A binder for this site on an FCD domain-containing protein from Nocardia has to meet two kinds of chemistry at once. Nonpolar side chains, which favor burial, lie among polar and charged ones, which need new partners if they are to give up their water. The site is mostly helical and takes in the start of the chain. The binder is a minibinder of 82 residues. All structures and binding outcomes described here come from a model, and none has been measured.

Target sequence: MTWTELHHRTEIVHTVLARAAIDPNDPALFAGIAELDTLFGGVDGLLRALANRWDNHLRVKLELAEIDGRTPLEAYLELAAEQPALRGLLDAHPAIGQTTRERALAR

Starting binder sequence: SAKLSPEELEAGKQFLSELKDYMYDTGKITAKQALLIEKAFEGADKGDPEFIAFLKELIRLMEKDAAVKEGKKAFDKLLASQ

The two are predicted to dock like this:
Amino acid sequence: MTWTELHHRTEIVHTVLARAAIDPNDPALFAGIAELDTLFGGVDGLLRALANRWDNHLRVKLELAEIDGRTPLEAYLELAAEQPALRGLLDAHPAIGQTTRERALAR
Amino acid sequence: SAKLSPEELEAGKQFLSELKDYMYDTGKITAKQALLIEKAFEGADKGDPEFIAFLKELIRLMEKDAAVKEGKKAFDKLLASQ
């Protein structure tokens, strides 16, 4: 992935998360986004990428919590408070492979 | 220092934001690197030139990554044009 592609992917994610912050069930949540198919493989690809972003943030949060003596639940709640649009979007639009994410959250 | 222009500060914050997203989206992120990112953002929010030092350290840790090398070149070029 080139940095130019990263910049365009970042713009798409920012747009979608800004819309989700207003309403994660907005019927136009993914509408009018050029290059969504090319850069993410469509809506399903974007949702998988966002679920992966959440999982990586959670992993880091859990590592930091262990160092700081915080519980896994505290780490999860902190991340949810920090990124409510992402959490809300993923709750409203479960990606294929939800079972893996559900198992990670259950720990 | 107080030598950063508003344009340089904004360019640095934008690059830091994109680098953060890249590291998390690719999973190329450790807890230590996450702390460096947070320190860089804290410095940037206060206009503290030390955020540039944290950003440079993050870039150095990623220096073999082809996408980060490209991004660094674009960022350096932007700063030189300020």
């Amino acid at each position: 992935m080139t940095w130019t592609e990263l910049h365009h992917r970042t713009e798409i994610v920012h747009t979608v998360l800004a819309r989700a912050a207003i309403d994660p069930n907005d019927p136009a949540l993914f509408a009018g986004i050029a290059e969504l198919d090319t850069l993410f493989g469509g809506v399903d690809g974007l949702l998988r990428a966002l679920a992966n972003r959440w999982d990586n943030h959670l992993r880091v949060k859990l590592e930091l919590a262990e160092i700081d003596g915080r519980t896994p639940l505290e780490a999860y709640l902190e991340l949810a408070a920090e990124q409510p649009a992402l959490r809300g979007l993923l709750d409203a639009h479960p990606a294929i492979g939800q079972t893996t994410r559900e198992r990670a959250l259950a720990r | 220092s107080a030598k950063l222009s508003p344009e340089e500060l904004e360019a640095g914050k934008q690059f830091l934001s994109e680098l953060k997203d890249y590291m998390y989206d690719t999973g190329k992120i450790t807890a230590k690197q996450a702390l460096l990112i947070e320190k860089a953002f804290e410095g940037a929010d206060k206009g503290d030139p030390e955020f540039i030092a944290f950003l440079k350290e993050l870039i150095r840790l990623m220096e073999k990554d082809a996408a980060v090398k490209e991004g660094k070149k674009a960022f350096d070029k932007l700063l030189a044009s300020q």

In the starting model, the binder's first helix runs from target W3, L6 and H7 to target N52, R53, N56, H57 and V60. The following loop meets target R59 and V60, the second helix reaches target L64, and the fourth touches target T2 and W3. Each mutant is compared with the baseline, the best design up to that point. Edited positions always belong to the binder.

The first mutant changes E to Q at position 18 and G to N at position 27, and computed binding stays about level. In the first helix, Q18 keeps the hydrogen bond to target H7 and adds contacts with target L6 and the W3 backbone. In the loop, N27 bonds to target R59 in place of the glycine backbone and rests against target N56. The H7 bond apparently needs no negative charge. The baseline is unchanged.

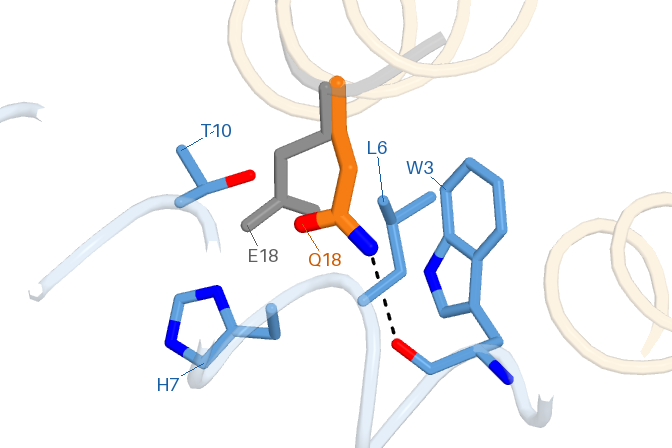
E to Q at position 18 beside target W3, L6, H7 and T10, with the old side chain in gray, the new one in orange and target residues in blue. The close-ups each come from a single predicted structure, whose polar contacts are dashed; the text goes by what most predictions agree on, which may be fewer bonds.

Changing Y to A at position 24 and A to T at position 31 is expected to reduce affinity sharply. The first-helix tyrosine lies against target N56, H57 and V60, whereas alanine keeps only the H57 contact and the backbone bond to N56. In the second helix, T31 stays on target L64 and gains a hydrogen bond to target E63. Loss of the broad ring is the likelier cause, although the edits are not separated.

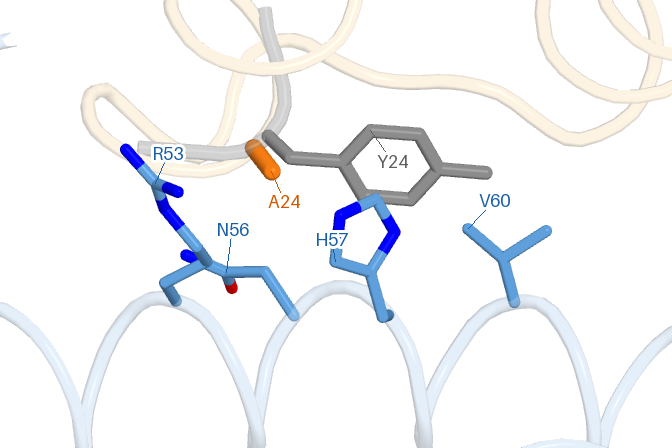
Y to A at position 24, with target R53, N56, H57 and V60.

With Y to S at position 24 and I to M at position 29, the design comes out far behind in the prediction. Serine hydrogen-bonds to target H57 but no longer packs against N56 or V60. In the loop, M29 still touches target V60 but loses the backbone bond to target R59. A small hydroxyl side chain seems a poor substitute for the ring, and the loop may share the blame.

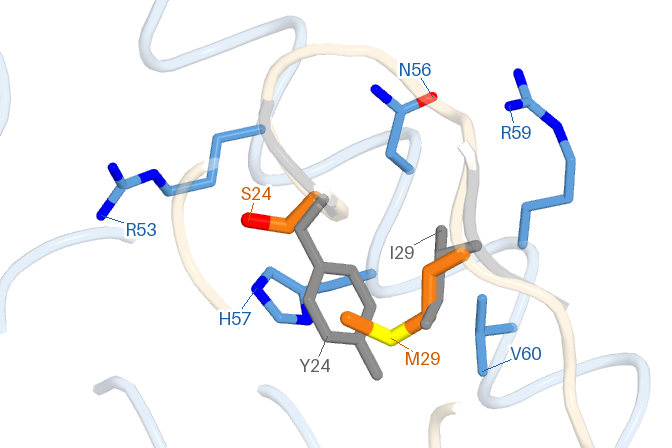
Y to S at position 24 and I to M at position 29, with target N56, H57, R59 and V60.

The pairing of E to D at position 18 with A to N at position 31 leaves predicted affinity essentially unchanged. The shorter acid still bonds to target H7 and touches W3, though it packs less against the histidine, and N31 takes over the contact with target L64. Both positions appear to accept some variation. The starting design remains the baseline.

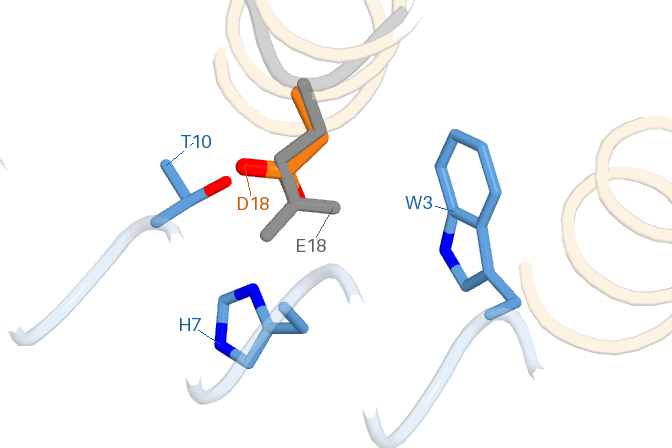
E to D at position 18, with target W3, H7 and T10.

A mutant with Y to H at position 22 and Y to M at position 24 is predicted to destabilize the complex greatly. H22 preserves the first helix's contact with target L6. M24 retains target H57 and the backbone bond but gives up the packing against N56 and V60, and binder I29 also leaves V60. A flexible nonpolar chain apparently cannot cover the surface as the flat ring does.

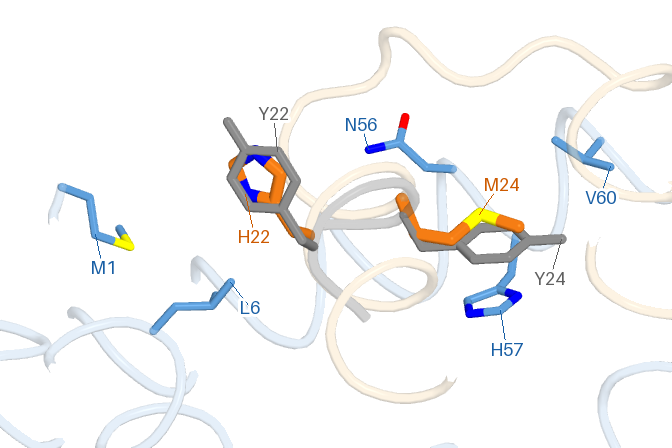
Y to H at position 22 and Y to M at position 24, with target L6, N56, H57 and V60.

When I goes to K at position 29 and A to I at position 31, computed binding falls steeply. The lysine touches target N56 and V60 but brings a positive charge close to target R59, and the backbone bonds from binder positions 27 and 29 to that arginine both disappear. The bulkier I31 shifts from target L64 to V60 and E63. Repulsion and a displaced loop are plausible causes.

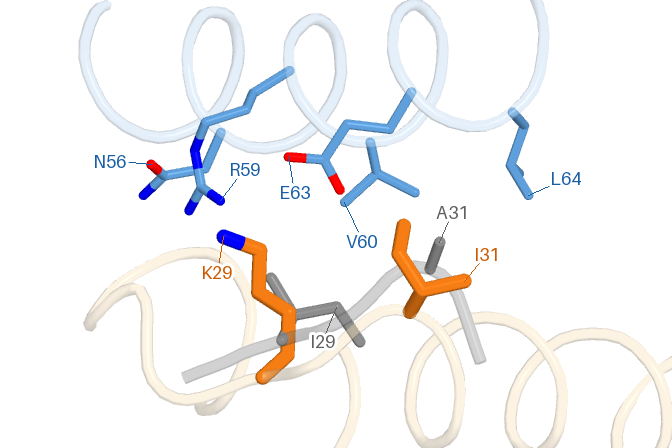
I to K at position 29 and A to I at position 31, with target N56, R59, V60, E63 and L64.

Replacing L with I at position 35 and E with Q at position 70 gives about the same score, so the baseline stands. In the second helix, I35 meets target L64 as the leucine does. In the fourth, Q70 loses the packing against target W3 but keeps the T2 contact and the bond to the W3 backbone, which an amide can make as well as an acid.

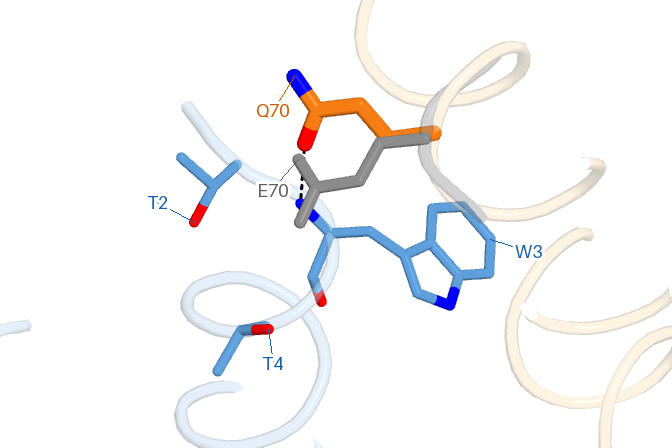
E to Q at position 70, with target T2, W3 and T4.

The mutant with A to G at position 31 and G to N at position 71 is inferior by the score. Glycine gives up the contact with target L64 and forms a backbone bond to target E63. In the fourth helix, N71 presses against target W3, which the original glycine only grazes. The cost could come from the lost methyl group or from crowding near the tryptophan, and the contacts do not decide between them.

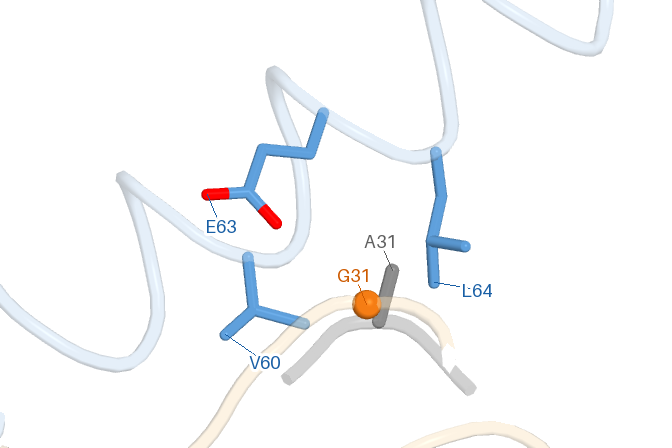
A to G at position 31, with target V60, E63 and L64.

Changing I to E at position 29 and L to W at position 35 is predicted to destabilize the complex severely. E29 keeps the contacts with target R59 and V60, but the large W35 finds no lasting partner in place of target L64. Binder Y24, though unedited, loses its packing against target N56 and V60. Either the charge beside a valine or the oversized ring may disturb the fit of the whole region.

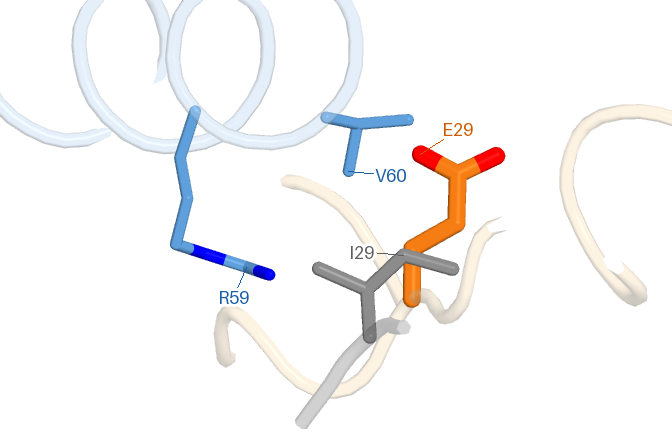
I to E at position 29, with target R59 and V60.

With Y to L at position 24 and A to N at position 31, computed binding goes down by a large margin. Leucine keeps the backbone bond to target N56 but packs only against H57, while N31 just brushes target E63, L64 and I67. Since N31 is tolerated alongside D18, suspicion falls mainly on the leucine. Hydrophobicity alone seems insufficient at position 24.

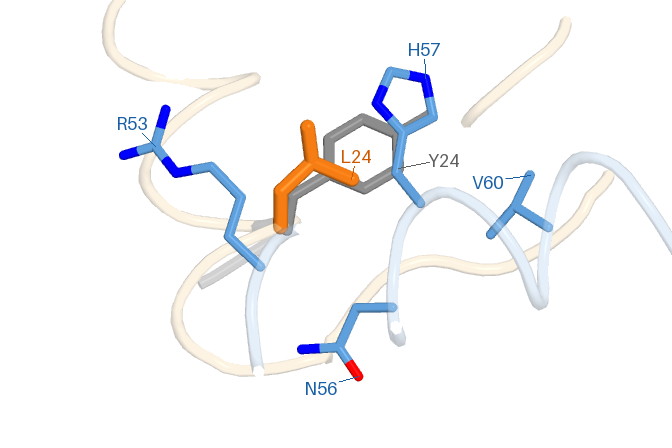
Y to L at position 24, with target R53, N56, H57 and V60.

The combination of F to A at position 15 and A to E at position 66 is expected to enhance affinity. In the first helix, A15 still touches target W3 despite its smaller size. Loop position 66, previously without a steady contact, now forms a backbone-to-backbone hydrogen bond with W3, and binder E18 moves from W3 onto target L6 and T10. Binder Y24 loses its V60 contact, and G27 its bond to target R59. Removing the phenyl ring may let the start of the target chain settle differently, but neither edit can be credited alone. Both are carried into the new baseline.

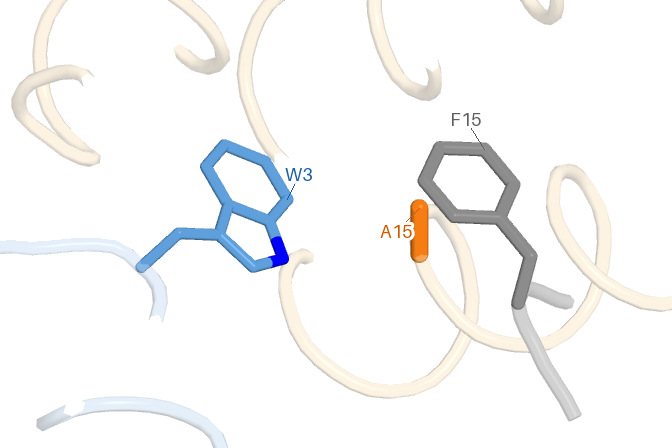
F to A at position 15, with target W3.

Next, K to E at position 28 and M to V at position 62 come out ahead in the prediction. The loop lysine lies against target R59, like charge beside like charge, whereas E28 makes no steady contact. In the third helix, V62 keeps the methionine's contact with target W3. Binder G27 regains its bond to R59, and Y24 and I29 return to target V60, while A15 leaves W3. Relief of repulsion is a reasonable explanation, though the valine may contribute. This mutant becomes the baseline.

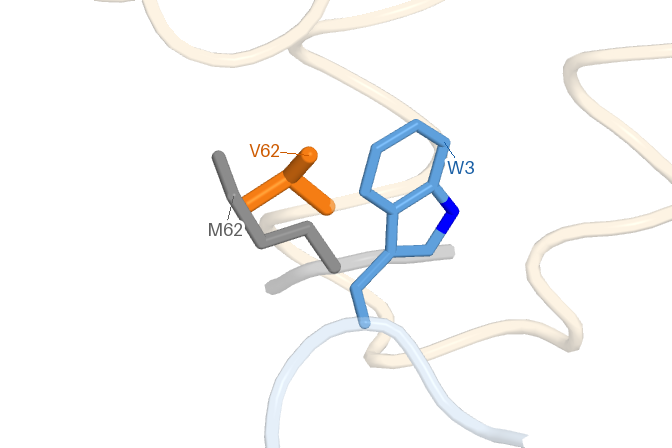
M to V at position 62, with target W3.

On this background, Y to A at position 24 with D to Q at position 25 is far inferior by the score. Alanine again lacks the ring's packing against target N56 and V60. Glutamine touches target R53 but loses the aspartate's salt bridge to it and the backbone bond to target N52, and binder D21 also leaves R53. Nonpolar coverage and charge pairing are lost together, and both probably matter.

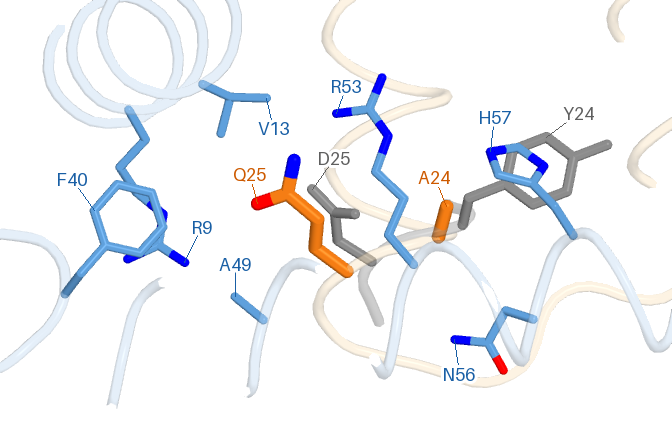
Y to A at position 24 and D to Q at position 25, with target residues including R53, N56 and H57.

Changing Y to R at position 24 and D to N at position 25 is expected to reduce affinity drastically. The model cannot place this binder reliably, so its contacts cannot be read. Adding a positive charge and removing a negative one near target R53 would plausibly be unfavorable, on top of losing the ring.

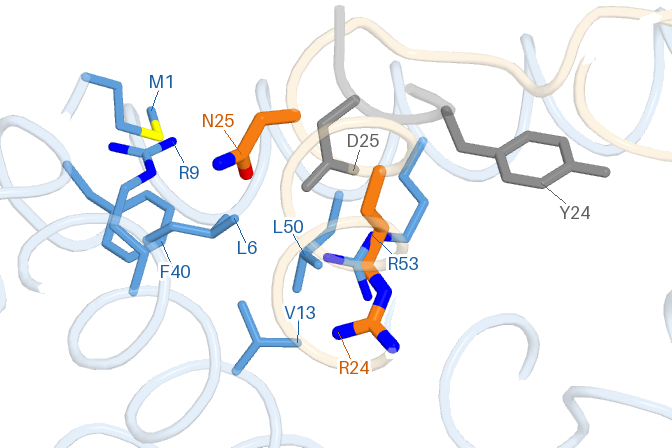
Y to R at position 24 and D to N at position 25, laid onto the earlier design's pose, with target residues including L50 and R53.

A mutant with A to G at position 31 and L to I at position 61 ties with the baseline in the prediction and is not adopted. Glycine keeps the backbone bond to target E63, which the baseline alanine also makes, and loses the L64 contact. In the third helix, I61 stays against target W3. The methyl group at position 31 thus seems dispensable here, so the earlier loss with glycine may reflect N71 or the different background.

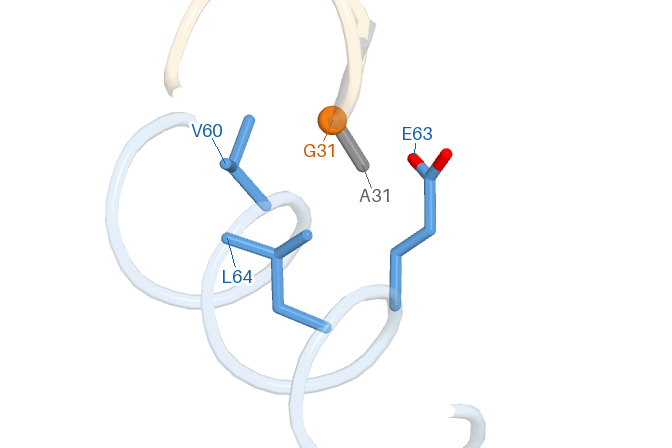
A to G at position 31, with target V60, E63 and L64.

With A to K at position 11 and Q to E at position 14, computed binding hardly moves. Both lie in the first helix, where position 11 has no steady target contact before or after the edit and position 14 only skims target H7. Charges at this margin probably remain in water. The baseline is retained.

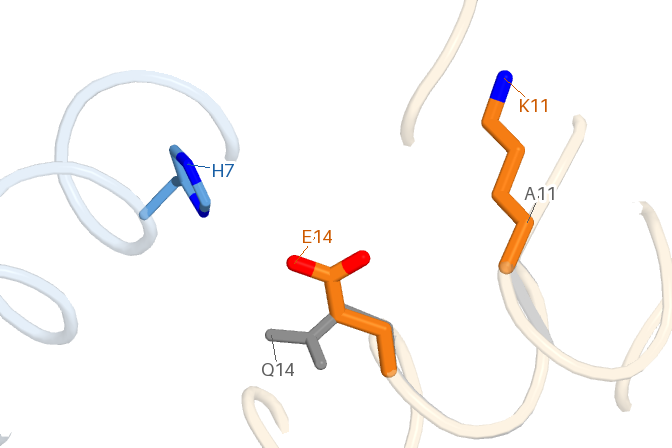
A to K at position 11 and Q to E at position 14, with target H7.

The best design overall carries F to A at position 15, K to E at position 28, M to V at position 62 and A to E at position 66. It is predicted to bind far better than the starting design, and its interface is modelled with confidence.

Final binder sequence: SAKLSPEELEAGKQALSELKDYMYDTGEITAKQALLIEKAFEGADKGDPEFIAFLKELIRLVEKDEAVKEGKKAFDKLLASQ

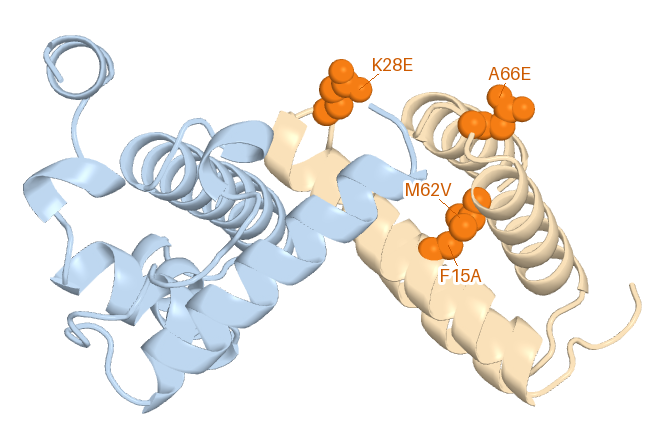
The whole final complex, with the target in pale blue, the binder in pale orange and the side chains that differ from the start as orange spheres.

The predictions favor a binder that holds both ends of this site. At one end, they favor tyrosine at position 24, spread across target N56, H57 and V60. Every mutant replacing it falls far behind, although each carries a second edit. Beside it they favor aspartate at position 25 to pair with target R53, a loop whose backbone at positions 27 and 29 bonds to target R59, and isoleucine at position 29 against target V60. Leucine or isoleucine suits position 35 against target L64, while position 31 can accept alanine, asparagine or glycine, depending on context.

At the other end, the favored design surrounds target W3 with aliphatic binder residues L58, L61 and V62, with a small residue at position 15. Binder D65, E66 and V68 hydrogen-bond to the first few target residues, Y22 covers target M1 and L6, and position 18 takes an acid or amide that bonds to target H7. The predictions argue against positive charge near target R53 and R59, against small, aliphatic or charged substitutes for Y24, and, less certainly, against bulky residues at positions 31 and 35.